The target is an Mrr restriction endonuclease-like protein from Streptomycetaceae.

Target sequence: MSDDEEYLEKSPAAARMGKAAEYLVAASCILATGGELNVSTSLVDDEGVDLVFHRRGSSTTLAVQVKARMSTGTQVQQGKLMAFVRSQTFQPRSDLDMLFVAVDVERGAIMTAWLIPSATFEAMVTEPNSRGRYRFSASMKPDSKDRWTPFRLTAAELPGRVLDRLAEL

Starting nanobody, numbered sequentially along the chain: QVQLVESGGGLVQPGGSLRLSCAASRSINSDYVAGWYRQAPGKERESVASHPDDADAEYADSVKGRFTISRDNAKNTVYLQMNSLKPEDTAVYYCTTVDILRGERSWGQGTQVTVSS

Here is the predicted structure of the unmutated complex.
């Protein structure tokens, strides 16, 4: 089974770990900003929006689709994050960002993140693969450079970048 | 907002070449991904080429090896060199840029390319 196929097959365990990553992102953003960021989730999960951020006192929101990979995975162990986005349901818009995160399962902590405006993601990927998926592949190594490096964030940087994105909307 | 104006489209025979140009109203340095899309009659608009300033260009499989995107940052101009043109390349070609950090896309008005004998 190819790496693409392995990551496309969702088990109940993979679904639980993905949901846990969303909670970790939300909690870290709330805590790091002293509650200036608040987070909600969609009741109906049919648009790929996992988290919705806003600042206290503002009606502006940033929708985020989260793709998480765990430190137990082969690619993360090799210092890479590889994830896939369905082309058929991907609809870029100004208030939607893609969030790719690598999670250290043992520490319960974010290792590396990429927060990418959805229109920028669309511009950086050219064609979906034969299975209708856009491939995201990026290096986690701090001294490396690839096309995704401008969006790469440490765990400490992510909450501030979310605030910056909200301020840009 | 970046304003984009395309030129260089036209009628060409199969096997021919064209160079499209796209003038931008401001600097399109590493803060922008430049690109070309096309839309054939009755089809969805599709990406043809993508050029981040500090990374290798990417191409649709259907044009790889025949088309080259480039840019001249001093002239704020993006180019698409199209060689070995085929009838299936007939489309309106659109220049586009995306401000990478804001995710704001700008489009040109498009230029027609027709490949016909």
């Amino acid at each position: 089974m190819s790496d693409d196929e392995e990551y496309l097959e969702k088990s109940p365990a993979a679904a639980r770990m993905g949901k846990a990553a969303e909670y970790l992102v939300a909690a870290s953003c709330i805590l790091a900003t002293g509650g200036e960021l608040n987070v909600s989730t969609s009741l109906v999960d049919d648009e790929g929006v996992d988290l919705v951020f806003h600042r206290r006192g503002s009606s502006t929101t940033l929708a985020v689709q989260v793709k998480a990979r765990m430190s137990t995975g082969t690619q993360v162990q090799q210092g890479k994050l590889m994830a896939f986005v369905r082309s058929q349901t991907f609809q870029p818009r100004s208030d939607l960002d893609m969030l790719f995160v690598a999670v250290d399962v043992e520490r319960g902590a974010i290792m590396t993140a990429w927060l990418i405006p959805s229109a920028t993601f669309e511009a950086m990927v050219t064609e979906p693969n034969s299975r209708g998926r856009y491939r995201f592949s990026a290096s986690m190594k701090p001294d490396s450079k690839d096309r995704w490096t401008p969006f790469r964030l440490t765990a400490a940087e992510l909450p501030g970048r979310v605030l910056d994105r909200l301020a840009e909307l | 907002q970046v304003q984009l104006v395309e030129s260089g489209g036209g009628l060409v025979q199969p096997g021919g070449s064209l160079r499209l140009s796209c003038a931008a109203s401001r600097s399109i340095n590493s803060d922008y991904v430049a690109g070309w899309y096309r839309q054939a009659p009755g089809k969805e608009r599709e990406s043809v080429a993508s050029h981040p300033d500090d990374a290798d260009a990417e191409y649709a499989d259907s044009v790889k090896g025949r088309f080259t995107i480039s840019r001249d940052n001093a002239k704020n101009t993006v180019y698409l060199q199209m060689n070995s043109l085929k009838p299936e390349d007939t489309a309106v070609y659109y220049c586009t840029t995306v401000d990478i950090l804001r995710g704001e896309r700008s489009w040109g008005q498009g230029t027609q390319v027709t490949v016909s004998s």

All structures and binding outcomes described here are computed rather than measured.

The first trial makes the changes V98F/D99E/I100V in the binder's CDR3. Val98 rests on target Thr120 and Ala123, Asp99 grazes Thr120, and Ile100 lies against Thr120 and Phe151 while its backbone hydrogen-bonds to Thr120. For this binder, the set is predicted to hinder binding greatly, and the starting design remains the parent. No reliable bound arrangement emerges. Phenylalanine may be too bulky for the site of Val98, though its effect is not isolated.

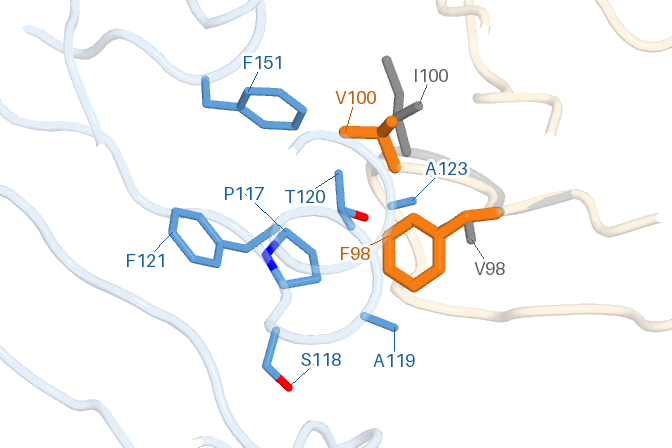
V98F/I100V overlaid on the parent's pose near target Thr120, Ala123 and Phe151, with old side chains gray, new ones orange and target residues blue. The close-ups each come from a single predicted structure, whose polar contacts are dashed; the description keeps to bonds found in a majority of the models.

I100M/R102K replaces the same isoleucine along with binder Arg102, which leans on target Glu168. Should these changes be adopted, the target is expected to be held more tightly, and the variant becomes the parent. Met100 keeps the isoleucine's contacts and adds target Pro150, Lys102 stays against Glu168, and binder Leu101 now meets Phe151. The longer, unbranched methionine probably follows this nonpolar patch more closely.

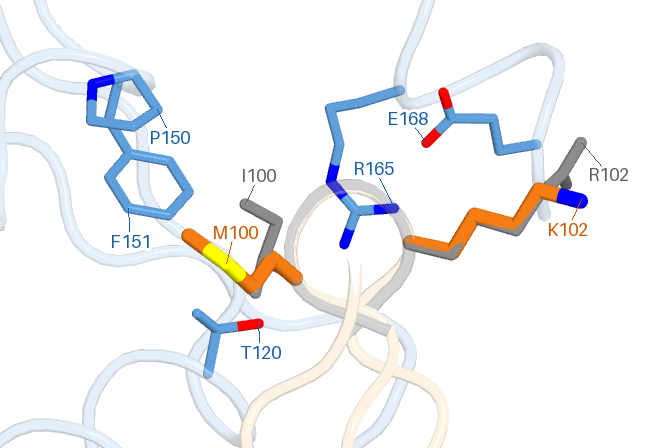
I100M/R102K beside target Thr120, Pro150, Phe151 and Glu168.

In CDR2, A55F/E58D alters two residues that touch target Arg147, Glu58 also forming a salt bridge with it. Versus the parent, the variant is predicted to bind better, and both changes are carried forward. Phe55 spreads over target Lys145, Asp146, Arg147 and Pro150, Asp58 hydrogen-bonds to Thr126, and binder Asp56 picks up a backbone hydrogen bond to Arg147. The surface buried by the ring, together with these bonds, plausibly outweighs the lost salt bridge.

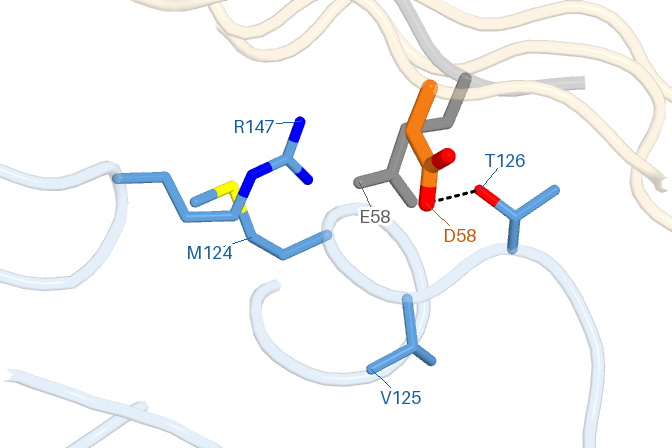
E58D with target Met124, Val125, Thr126 and Arg147.

V33L/S50A enlarges binder Val33, which sits on target Ala123 and Met124, and removes the Ser50 hydroxyl that bonds to the Ala123 backbone. For this binder, the pair is computed to hinder binding severely and is dropped. The binder shifts: Leu33 retains only Met124, Ala50 merely brushes Arg147, and binder Ser47, Pro52 and Phe55 lose contacts, although Asp56 and Met100 gain some. Both original residues may help locate the binder over Ala123.

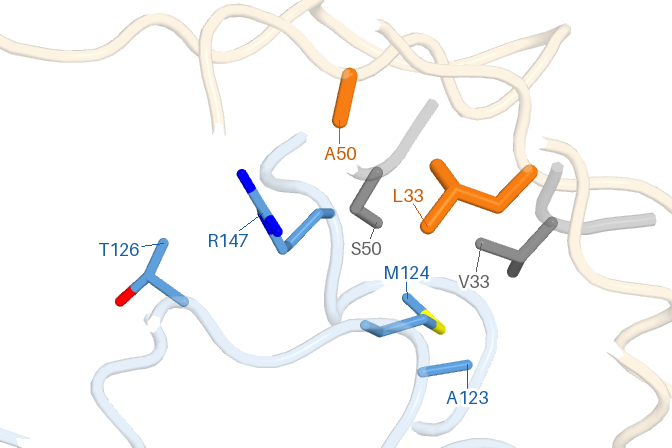
V33L/S50A near target Ala123, Met124, Thr126 and Arg147.

D54G removes a CDR2 side chain that has no lasting contact with the target. With this change adopted, the target is predicted to be held more tightly, so it joins the parent. Gly54 also stays clear of the target, and binder Met100 loses its packing against Thr120, so the contacts do not explain the gain. Glycine may allow the loop a more comfortable backbone conformation.

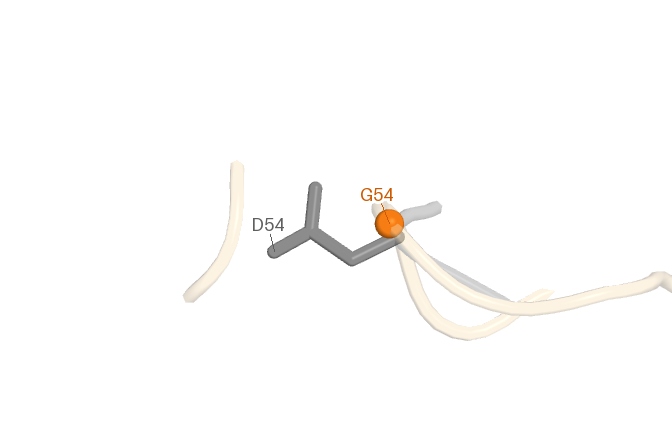
D54G, with no target residue near enough to be drawn.

V98S/G103R puts a polar group where binder Val98 meets target Thr120 and Ala123, and a long charged side chain where Gly103 skims Pro117, Ala119 and Thr120. Versus the parent, the variant is predicted to bind far worse and is set aside. It cannot be placed on the target with confidence. Lost nonpolar packing, crowding by the arginine, or both could be responsible.

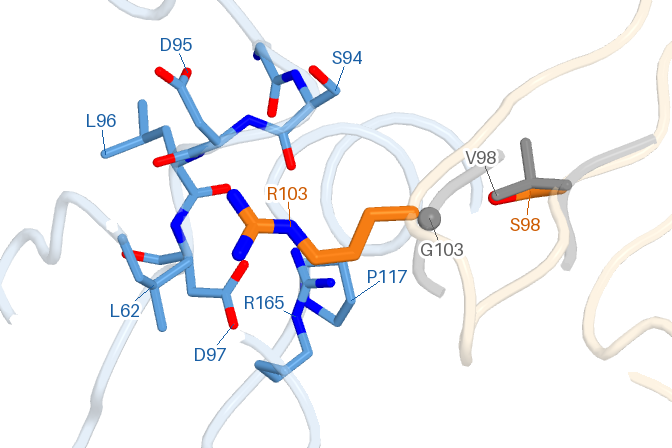
V98S/G103R overlaid on the parent's pose, with target residues including Asp95, Asp97, Pro117 and Arg165.

Y59S/V98G shortens binder Tyr59, in slight contact with target Thr126, and deletes the valine side chain over Thr120 and Ala123. For this binder, the changes greatly hinder predicted binding, and the parent stands. Ser59 still grazes Thr126, but Gly98 makes no stable contact. Binder Asp56 and Asp99 lose backbone hydrogen bonds and Phe55 leaves target Pro150, while binder Tyr32 engages Met124, Arg147 and Pro150. The rearrangement suggests that Val98 helps seat the surrounding interface.

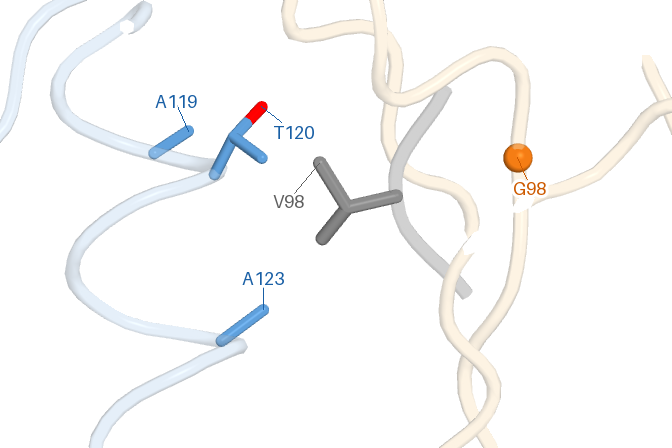
V98G opposite target Ala119, Thr120 and Ala123.

P52A/D56N changes binder Pro52, which lies against target Met124 and Arg147, and Asp56, whose backbone bonds to Arg147. Should the pair be adopted, the target is expected to be held more weakly, so it is not kept. Ala52 falls out of contact and Asn56 only brushes Arg147, though binder Ser50 gains a hydrogen bond to Thr126. Alanine is probably too small to fill the space that proline occupies.

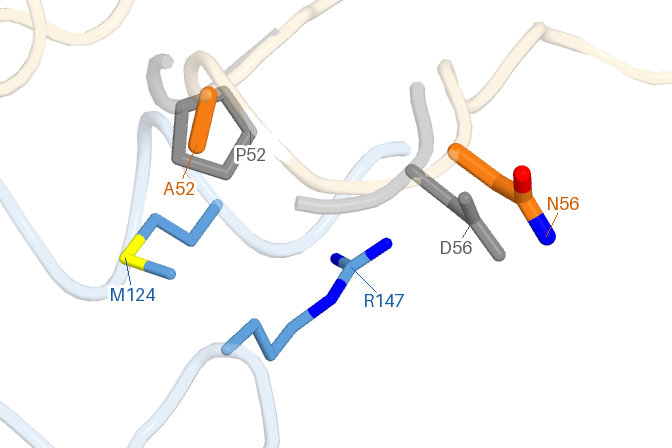
P52A/D56N beside target Met124 and Arg147.

F55A/L101P/R105F replaces the binder's ring over target Lys145 to Arg147 and Pro150, its leucine on Phe151, and its arginine paired with Glu122. Versus the parent, the variant is modelled as binding far worse and is discarded. Ala55 reaches only Arg147, Pro101 gives up Phe151 for glancing contacts, and Phe105 trades the salt bridge for packing against Ala119 and Ala123. Binder Asp99 also loses its backbone bond to Thr120. Any of these losses could contribute.

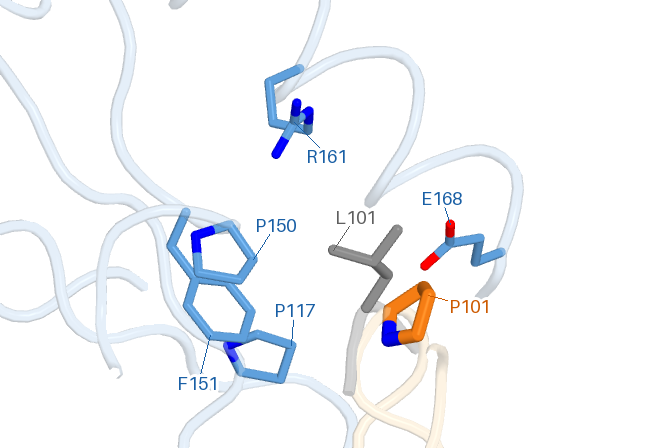
L101P among target Pro117, Pro150, Phe151, Arg161 and Glu168.

S50D/Y59R introduces charges at binder Ser50, bonded to the backbone of target Ala123, and at Tyr59, on the fringe of Thr126. For this binder, the pair is predicted to hinder binding strongly, and neither change is retained. No dependable model of the complex results. If the serine donates its hydrogen bond to a backbone carbonyl, a charged aspartate could not do the same and would also be costly to bury.

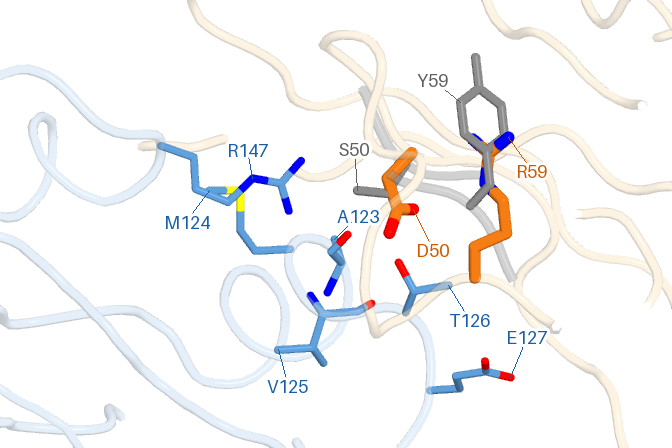
S50D/Y59R overlaid on the parent's pose near target Ala123, Thr126, Glu127 and Arg147.

S50P/P52L/F55P recasts the CDR2 residues that hold the target's Ala123 backbone, Met124 and the loop around Arg147. Were these changes adopted, the predicted hold on the target would be much weaker, so the parent stays. Pro50 hardly reaches Ala123, Leu52 has no persistent contact, and Pro55 keeps only Arg147. Binder Asp58 switches from Thr126 to a salt bridge with Arg147, and framework contacts with target Thr126 and Glu127 disappear. The new prolines may distort the loop as well as removing useful side chains.

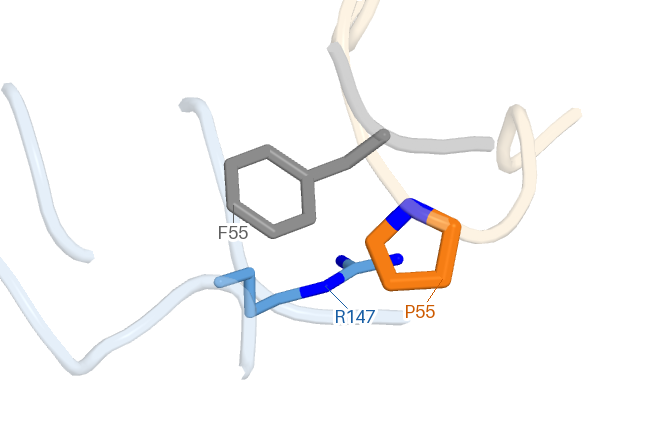
F55P beside target Arg147, with the parent overlaid on the variant's pose.

V33M/M100V lengthens the binder residue on target Ala123 and Met124 and shortens the one on Pro150 and Phe151. Versus the parent, the variant is predicted to bind far worse and is not pursued. Its placement on the target is uncertain. Both larger replacements for Val33, and both appearances of Val100, accompany large losses, which hints that position 33 needs compactness and position 100 needs reach, although neither is tested alone.

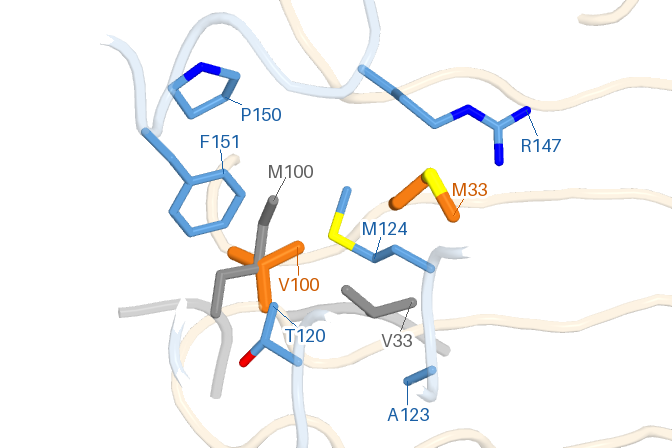
V33M/M100V with target Thr120, Ala123, Met124, Pro150 and Phe151.

F55Y/V98I adds a hydroxyl to the binder's ring on the target's Arg147 loop, and a carbon to its valine on Thr120 and Ala123. For this binder, the changes are computed to hinder binding and are left out. Tyr55 keeps the ring's contacts and adds target Thr149, while Ile98 exchanges Ala123 for Ala119. Position 98 may be sensitive to even a little extra bulk, or the hydroxyl may shed water without finding a good partner.

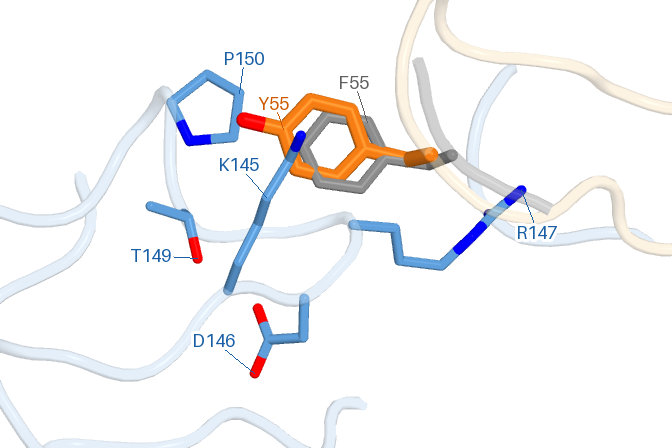
F55Y against target Lys145, Asp146, Arg147, Thr149 and Pro150.

K102R/R105L changes binder Lys102, now only in glancing contact with target Pro117, Arg165 and Glu168, and Arg105, the salt-bridge partner of Glu122. Should the pair be adopted, the target is expected to be held far more weakly, and the parent is retained. No trustworthy bound structure is obtained. Since the starting design accommodates Arg102, loss of the charge pair with Glu122 is the likelier cause.

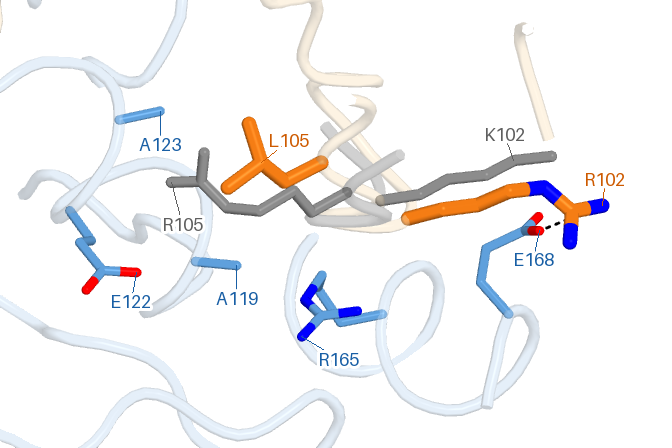
K102R/R105L near target Ala119, Glu122, Arg165 and Glu168.

P52L/F55V/R105I places branched aliphatic side chains where the binder meets target Met124, the Arg147 loop and Glu122. Versus the parent, the variant is predicted to bind far worse and is rejected. Its position on the target remains unresolved. As with other replacements at these sites, giving up the aromatic ring and the salt bridge probably costs binding, and leucine may fit poorly at position 52.

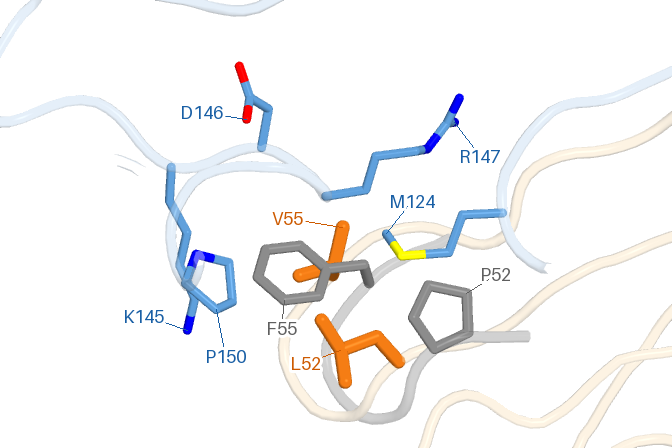
P52L/F55V with target Met124, Lys145, Asp146, Arg147 and Pro150.

P52V/A57G/K102R alters binder Pro52 on target Met124 and Arg147, Ala57 at the edge of Arg147, and Lys102, loosely near Glu168. For this binder, the set is predicted to help binding, and it is carried forward. Val52 preserves the proline's contacts, Gly57 makes none that persist, and Arg102 settles against Glu168. Binder Ser50 adds a hydrogen bond to Thr126, while Phe55 loses Pro150 and Asp56 loses its bond to Arg147. Valine, close to proline in size, seems to fit where alanine and leucine do not, but the gain cannot be assigned to one change.

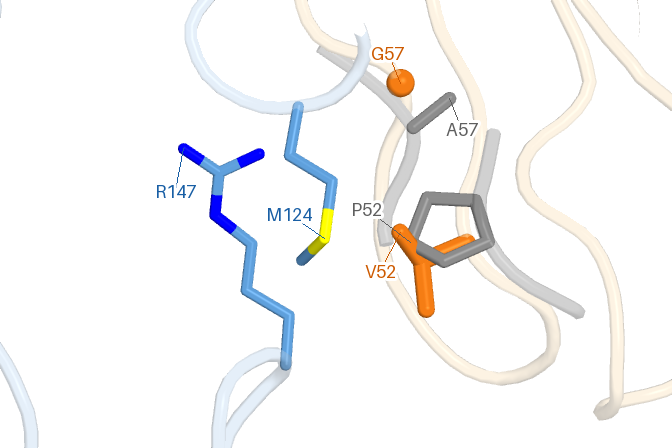
P52V/A57G beside target Met124 and Arg147.

This variant is the best overall. It differs from the start by P52V/D54G/A55F/A57G/E58D/I100M and is predicted to bind far better, with a confidently modelled interface.

Final sequence: QVQLVESGGGLVQPGGSLRLSCAASRSINSDYVAGWYRQAPGKERESVASHVDGFDGDYADSVKGRFTISRDNAKNTVYLQMNSLKPEDTAVYYCTTVDMLRGERSWGQGTQVTVSS

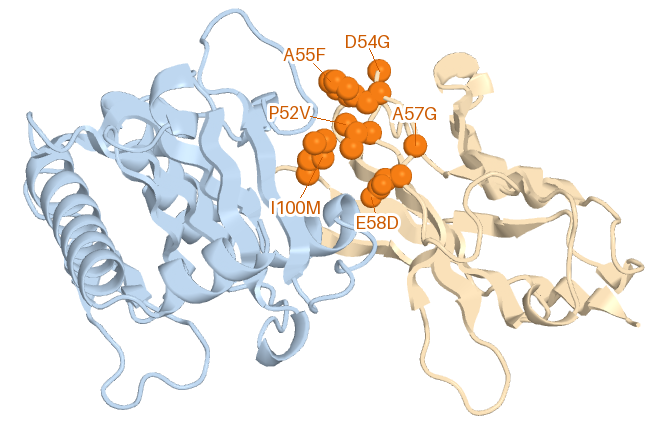
The whole final complex, with the target pale blue, the binder pale orange and side chains that differ from the start as orange spheres.

The predictions favor a binder that covers the target's Thr120, Ala123 and Met124 with compact nonpolar side chains, here valines at binder positions 33, 52 and 98. Larger groups suit the flanks: phenylalanine at 55 over target Asp146 and Arg147, and methionine at 100 with leucine at 101 against target Phe151. Polar contacts appear to fix the alignment, with binder Ser50 bonding to the Ala123 backbone and Thr126, Asp58 to Thr126, the CDR3 backbone to Thr120 and Arg161, and Arg105 pairing with Glu122. Glycine is favored at binder position 54, and position 102 accommodates arginine or lysine.

The changes to avoid, inferred from trials that alter several residues together, are enlarging the binder's Val33, making Val98 larger or smaller, placing alanine or leucine at 52, shortening Met100 to valine, and removing the Ser50 hydroxyl, the Phe55 ring or the Arg105 charge.